The target was a spore coat protein U domain-containing protein from Sphingomonas, or possibly a single domain of it. The site lay mostly on its strands, with an adjoining loop, and mixed charged side chains with nonpolar ones.

Target sequence: MRSAAAAALVIPCAAQAQEISNVKSLDIAVQGAIAQRCEMGDIPSTDFGDLTRPGKFAAVRVAFDCNVPFTMVIKAQNGALAHTDLPNGQGPYAGAVPYSLDVELPVRRPTAELISRAFDSRSLAGGQSISSAGGIAIDGLLLRLSLGHVASEAGLLAGQYGEVIEVTIAPN

The binder was a 113-residue nanobody, numbered here sequentially and not by an antibody scheme.

Starting design: QVQLQESGGGLVQPGGSLRLSCAASGTTVSDWAMGWYRQAPGKERELVASIFSDGSTGYAESVEGRFTISRDNVKNTLYLQMNSLKPEDTAMYYCRDVFYDSWGQGTQVTVSS

The predicted pose of the binder on its target:
Amino acid sequence: MRSAAAAALVIPCAAQAQEISNVKSLDIAVQGAIAQRCEMGDIPSTDFGDLTRPGKFAAVRVAFDCNVPFTMVIKAQNGALAHTDLPNGQGPYAGAVPYSLDVELPVRRPTAELISRAFDSRSLAGGQSISSAGGIAIDGLLLRLSLGHVASEAGLLAGQYGEVIEVTIAPN
Amino acid sequence: QVQLQESGGGLVQPGGSLRLSCAASGTTVSDWAMGWYRQAPGKERELVASIFSDGSTGYAESVEGRFTISRDNVKNTLYLQMNSLKPEDTAMYYCRDVFYDSWGQGTQVTVSS
């Protein structure tokens, strides 16, 4: 920071008044901002319990707020509810239960709309995506898992079964 | 167990109005998304109107400005007000609870001169 020696200047105070005219309008600068934001809540784990009982499903609402267009990517670790030790089964017994995943995704573009997608569990192993198609999230999302039919007449191999489904949100 | 019962369908002339009702039990119509769908003969079922838990609504382009979805939480009932009806609105109309993926039996709407 350097102070320069100031020369004494005589500035006519009326100099700025010469640019004033008969203005019929006034321009007012208005500014603001909306921060980009995509947040997703925790997805609780689901325990189907005794797999010998048919017709199992679970529905989970997930908190989700995204004020820009986005893509949702869904990937399953196994692509089935799989036996932890013997996912291919043993003898006549199956080691995996197929499932379906329904996704219900409310968006606004520009009016409110419901995006609905359904996936077979096998297709989720390679990853699947849902575009918001220019929409923003408005009311969370719903994940609905439905256990499918086991083709083996002998049924499921005894033991523990598991799956992990990863949901990733990317702003566009 | 979720049960949805539609009513209020019928025969109406073009330009007329109908109000459909969907009485719900085993679910609350304000808990999450609810919708009206329709299916004309030989066509796939299509979403007509949605209402979400925050009260926001959305409509298919073909019905926007003519149809209004609403709900009454005291009566636990979903409504579809249909105005300025056209022959292309002829279909079976279904109520859906999106969380449970539950559907009613449908109510027929026929618009003909």

Nothing was assayed: every structure and every effect on binding was predicted by a model. Each mutant was made from the best binder up to that point, called the working design, and was compared with it.

## Mutant 1: A33I and F99L

In the binder's CDR1, A33 had no steady contact with the target. In CDR3, F99 lay against the target's A59, R61 and L142, and its backbone hydrogen-bonded to R144. Together, A33I and F99L were predicted to help binding, and this mutant became the working design.

I33 reached the target's P106 and L114, a nonpolar pair suited to a branched hydrocarbon, while L99 kept only the R61 contact and the backbone bond. The binder's D54 and S56 also engaged the target's R108, although a few contacts elsewhere lapsed. This comparison alone could not divide the credit between the edits.

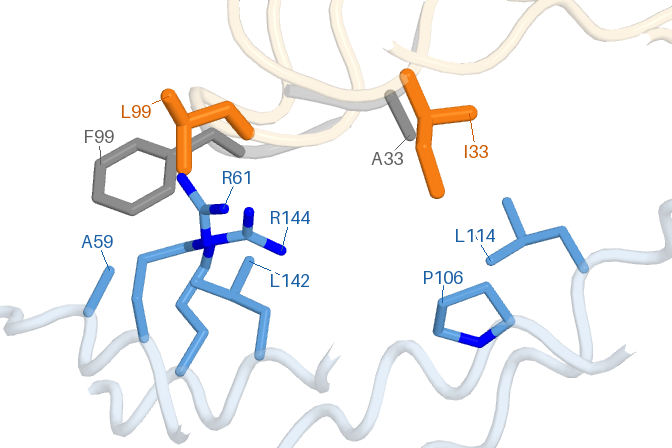
A33I and F99L are shown with old side chains in gray, new ones in orange, and the target's A59, R61, P106, L114, L142 and R144 in blue. Dashes in these pictures mark polar contacts in a single prediction; the text follows the consensus of the predictions, so the two can differ.

## Mutant 2: L99M

The binder's L99 rested on the target's R61 and made a backbone hydrogen bond to R144. L99M was expected to lower affinity. Methionine preserved the bond but lost the packing, which suggested that the flexible, unbranched chain settled less well against the arginine than leucine had.

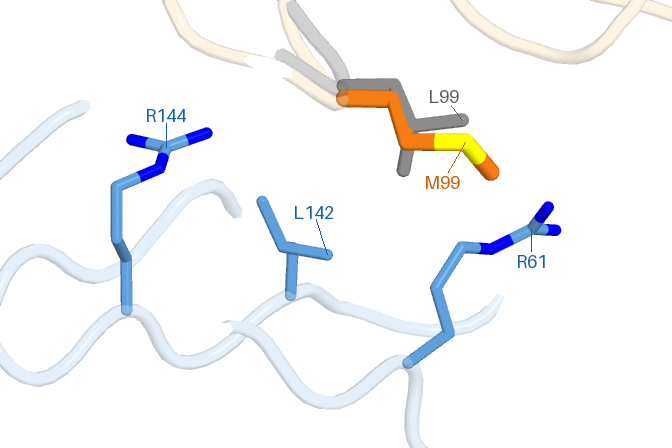
L99M is shown with the target's R61, L142 and R144.

## Mutant 3: F52R and D54W

Both edits fell in CDR2. F52 covered the target's P106, A112, E113 and D139, and D54 formed a salt bridge with R108 while sitting near the like-charged D139. The F52R, D54W form was predicted to grip the target far less tightly.

The model could not place this binder with confidence, so there were no new contacts to read. Putting a charge on a partly nonpolar patch and replacing a salt bridge with a bulky ring were both plausible causes.

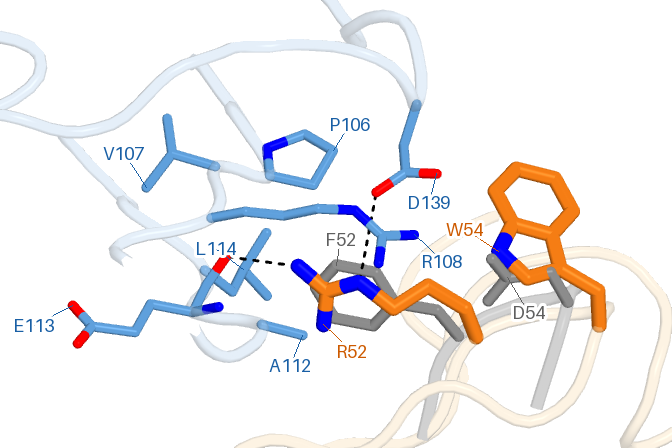
F52R and D54W are shown with target residues including P106, R108, A112, E113 and D139.

## Mutant 4: I33A

I33A reversed one earlier edit, removing the side chain that touched the target's P106 and L114. Carrying it, the binder was impaired in predicted binding.

Alanine made no steady contact, and the bonds from the binder's D54 and S56 to the target's R108 disappeared as several starting contacts returned. With L99 unchanged, this isolated the value of I33, which probably both filled a nonpolar space and helped seat CDR2 against R108.

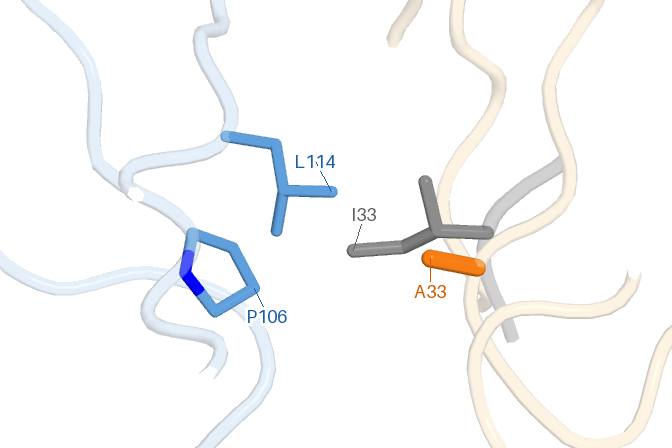
I33A is shown with the target's P106 and L114.

## Mutant 5: D54L

D54L replaced the aspartate that paired with the target's R108 and lay close to D139. In the model, the edit hurt binding severely, and no reliable bound arrangement emerged. Leucine resembles aspartate in outline but offers arginine neither a charge nor a hydrogen bond. Losing that pairing apparently outweighed any relief from repulsion by D139.

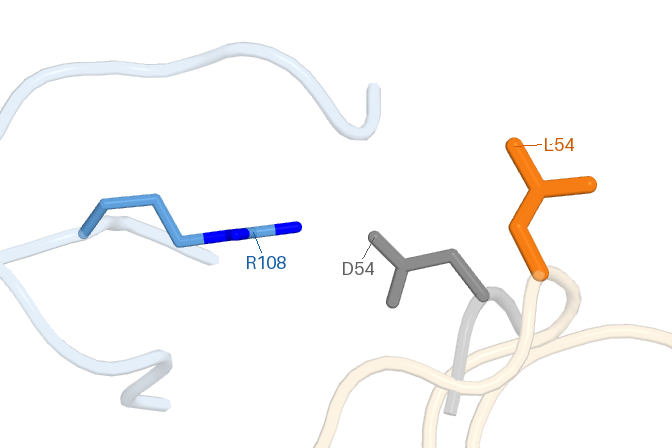
D54L is shown with the target's R108.

## Mutant 6: D31Y

In CDR1, D31 only grazed the target's R61. D31Y was expected to lower affinity sharply. The tyrosine found no steady partner, and the neighboring W32 of the binder lost touch with the target's E104. These small changes did not explain so large a penalty.

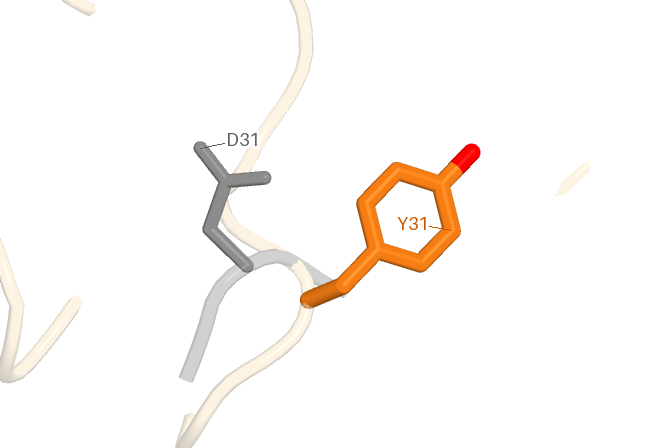
D31Y is shown alone, with no target residue near enough to draw.

## Mutant 7: F52L and D101N

The binder's F52 lay across the target's P106, A112, E113 and D139. In CDR3, D101 leaned on the target's R144, close to the like-charged D102. The F52L, D101N form had a weaker predicted grip on the target.

L52 kept three of those partners but lost E113. N101 stayed on R144 without the charge conflict, and the binder's S53 gained a hydrogen bond to the target's D139. Reduced coverage at position 52 may have been the cost, but the two edits were not separated.

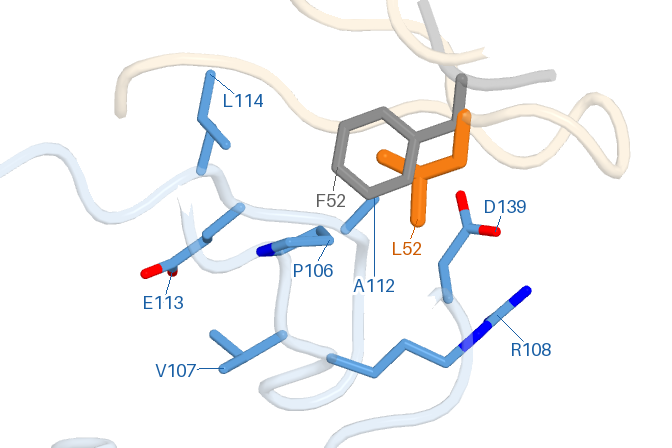
F52L is shown with target residues including P106, A112, E113 and D139.

## Mutant 8: D54E and L99P

D54 held the salt bridge to the target's R108, and L99 touched R61 while its backbone bonded to R144. Carrying D54E and L99P, the binder fell below the working design in computed binding.

E54 kept the bridge and added contact with the target's I138, while P99 kept the backbone bond and traded R61 for L142. Other contacts shifted, including a new salt bridge from the binder's D31 to the target's R61. The interface looked rearranged more than depleted, and the contacts gave no clear cause.

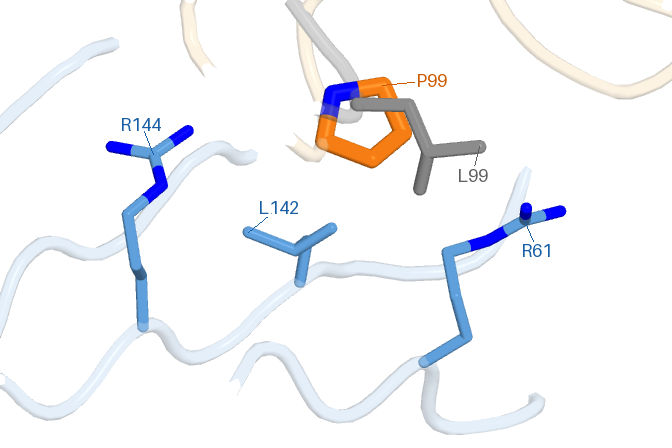
L99P is shown with the target's R61, L142 and R144.

## Mutant 9: W32N

W32 in CDR1 spanned the target's R61, E104, P106, L141 and L142, and hydrogen-bonded to the backbone of D139. Replacing it with asparagine was predicted to hurt binding greatly.

N32 made no steady contact. Despite a few new contacts nearby, the binder also lost both bonds to the target's R108 and the packing of L99 on R61. The broad indole ring had probably anchored the surrounding loops as well as covering nonpolar surface.

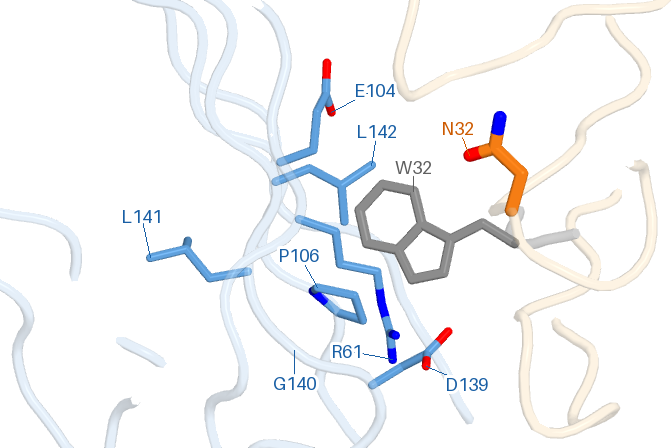
W32N is shown with target residues including R61, E104, P106, D139, L141 and L142.

## Mutant 10: D54E

Made alone, D54E lengthened the acidic partner of the target's R108 by one methylene group. The edit was expected to lower affinity by a wide margin.

The salt bridge survived, E54 touched the target's I138, and the binder's S53 and T57 gained hydrogen bonds to the target's D139 and A112, respectively. These contacts did not account for the loss, although the longer chain may have fitted the loop poorly. The penalty was larger than in mutant 8, hinting that L99P had partly offset it there.

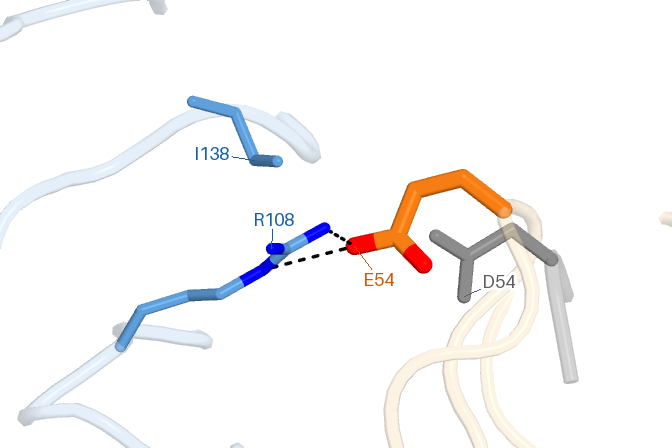
D54E is shown with the target's R108 and I138.

## Mutant 11: W32S

W32S removed the ring that stretched from the target's R61 to L142 and bonded to the D139 backbone. This form of the binder was modelled as gripping far less tightly.

Like asparagine, serine had no steady contact, and the binder again lost its salt bridge to the target's R108 and the packing of L99. Small polar side chains can hydrogen-bond, but they apparently could not stand in for tryptophan's large, flat surface.

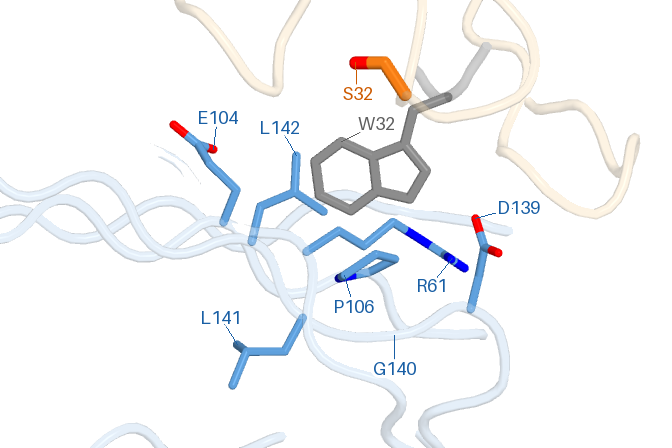
W32S is shown with target residues including R61, E104, P106, D139, L141 and L142.

## Mutant 12: D54Y and G58S

In CDR2, D54 was paired with the target's R108, and G58 just brushed A112. Carrying D54Y and G58S, the binder was heavily impaired in predicted binding.

Y54 lay on the target's I138 with no bond to R108, S58 hydrogen-bonded to the A112 backbone, and the binder's F52 exchanged contact with D139 for L114. The missing salt bridge was a likely cause, given D54L, but G58S was never tested alone.

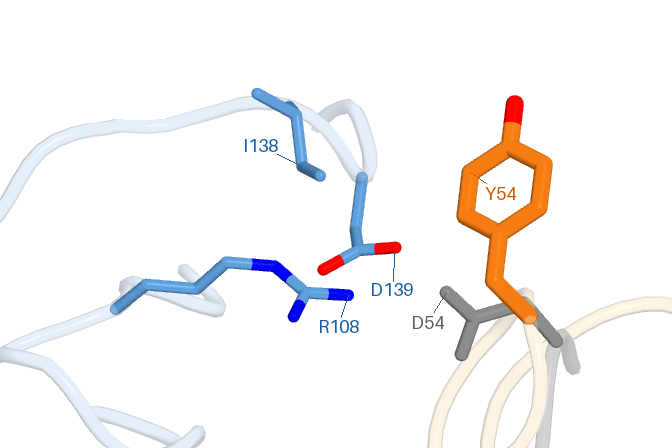
D54Y is shown with the target's R108, I138 and D139.

## Mutant 13: F52G

F52G stripped away the side chain that covered the target's P106, A112, E113 and D139. The model indicated that this hurt binding badly.

Glycine made only glancing contact with A112 and D139, and a new hydrogen bond from the binder's S53 to D139 did not compensate. The phenyl ring probably supplied essential packing, and glycine may also have loosened the loop.

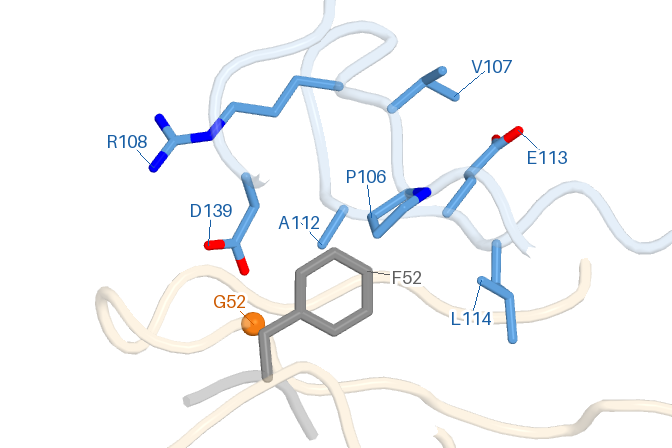
F52G is shown with target residues including P106, A112, E113 and D139.

## Mutant 14: D54S

D54S shortened and neutralized the residue that bridged to the target's R108 near D139. It was expected to lower affinity, though less than the other single edits at this position.

S54 still hydrogen-bonded to R108. Since this neutral residue fared better than glutamate, charge alone could not explain the series. The position seemed to favor a short polar side chain able to bond to the arginine, ideally with a negative charge.

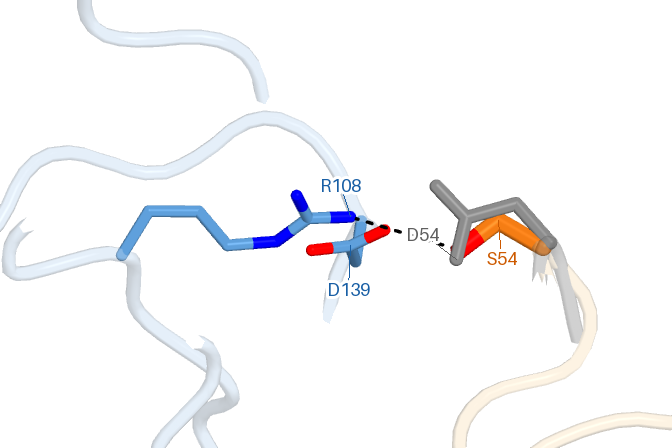
D54S is shown with the target's R108 and D139.

## Mutant 15: D101W

The binder's D101 touched the target's R144 but placed its negative charge near D102. The D101W form was predicted to grip the target more tightly, and it became the working design.

W101 spread over the target's D102, E104, L142 and R144, while the binder's W32 gave up its contact with E104. The edit removed a like-charge pairing and probably added useful buried surface, since an indole can lie against both leucine and the long side chain of arginine.

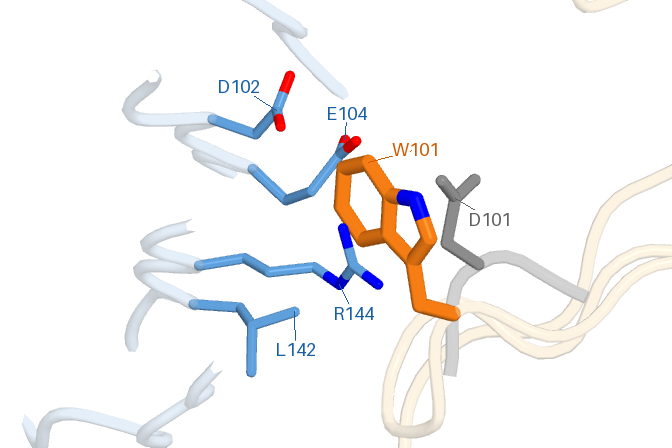
D101W is shown with the target's D102, E104, L142 and R144.

## Mutant 16: L99F and W101I

In CDR3, L99 rested on the target's R61, and W101 covered D102, E104, L142 and R144. Carrying L99F and W101I, the binder was far below the new working design in computed binding.

No bound position could be assigned with confidence. Phenylalanine at 99 had been accommodated in the starting design, so suspicion fell on the loss of the indole or on the combination, but neither edit was isolated.

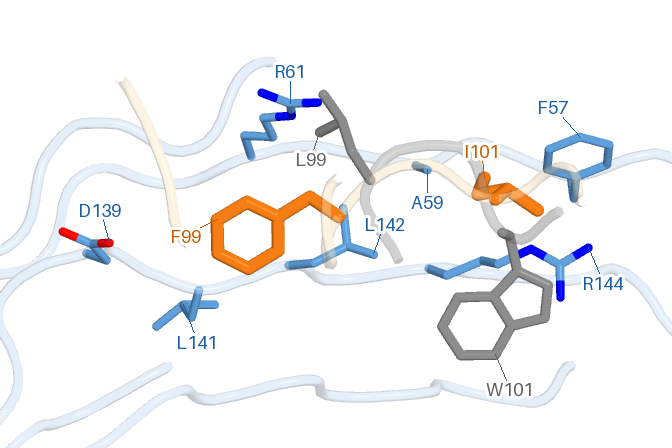
L99F and W101I are shown with target residues including A59, R61, L142 and R144.

## Mutant 17: W101N

W101N put a small neutral amide in place of the ring lying on the target's D102, E104, L142 and R144. The edit was predicted to hurt binding.

N101 kept only R144, and the binder's W32 regained the target's E104. Because asparagine also avoids the charge conflict with D102, tryptophan's advantage appeared to come at least partly from its wider packing.

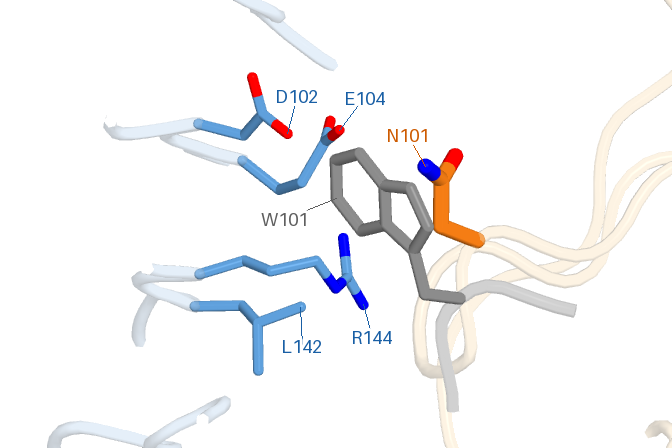
W101N is shown with the target's D102, E104, L142 and R144.

## The final design

The best design was mutant 15, which carried A33I, F99L and D101W. Its predicted binding was far better than that of the starting design, and its interface was modelled with confidence.

Final sequence: QVQLQESGGGLVQPGGSLRLSCAASGTTVSDWIMGWYRQAPGKERELVASIFSDGSTGYAESVEGRFTISRDNVKNTLYLQMNSLKPEDTAMYYCRDVLYWSWGQGTQVTVSS

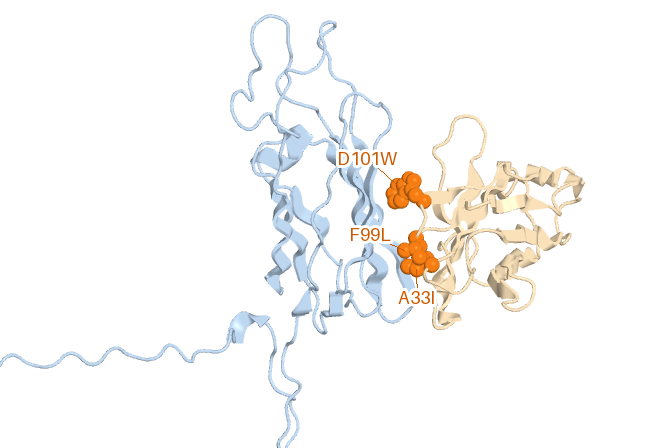
The whole final complex is shown with the target in pale blue, the binder in pale orange, and side chains that differ from the start as orange spheres.

## What the target favored

The predictions favored broad aromatic side chains at three binder positions: W32 over the target's R61, P106, L141 and L142; F52 over P106, A112 and their neighbors; and W101 over D102, E104, L142 and R144. A branched nonpolar residue at 33 suited the target's P106 and L114, and leucine at 99 served better than methionine against R61.

The favored polar anchor was the short, acidic D54, joined by S56 in bonding to the target's R108. The binder's R96 formed a salt bridge with the target's E104, and V98 packed against E104 and L114, though neither was varied.

The predictions argued against shrinking the aromatic residues or I33, against a longer or nonpolar side chain at 54, and against tyrosine at 31. They favored snug, broad packing around the aspartate–arginine pair, and extra hydrogen bonds elsewhere did not make up for disturbing it.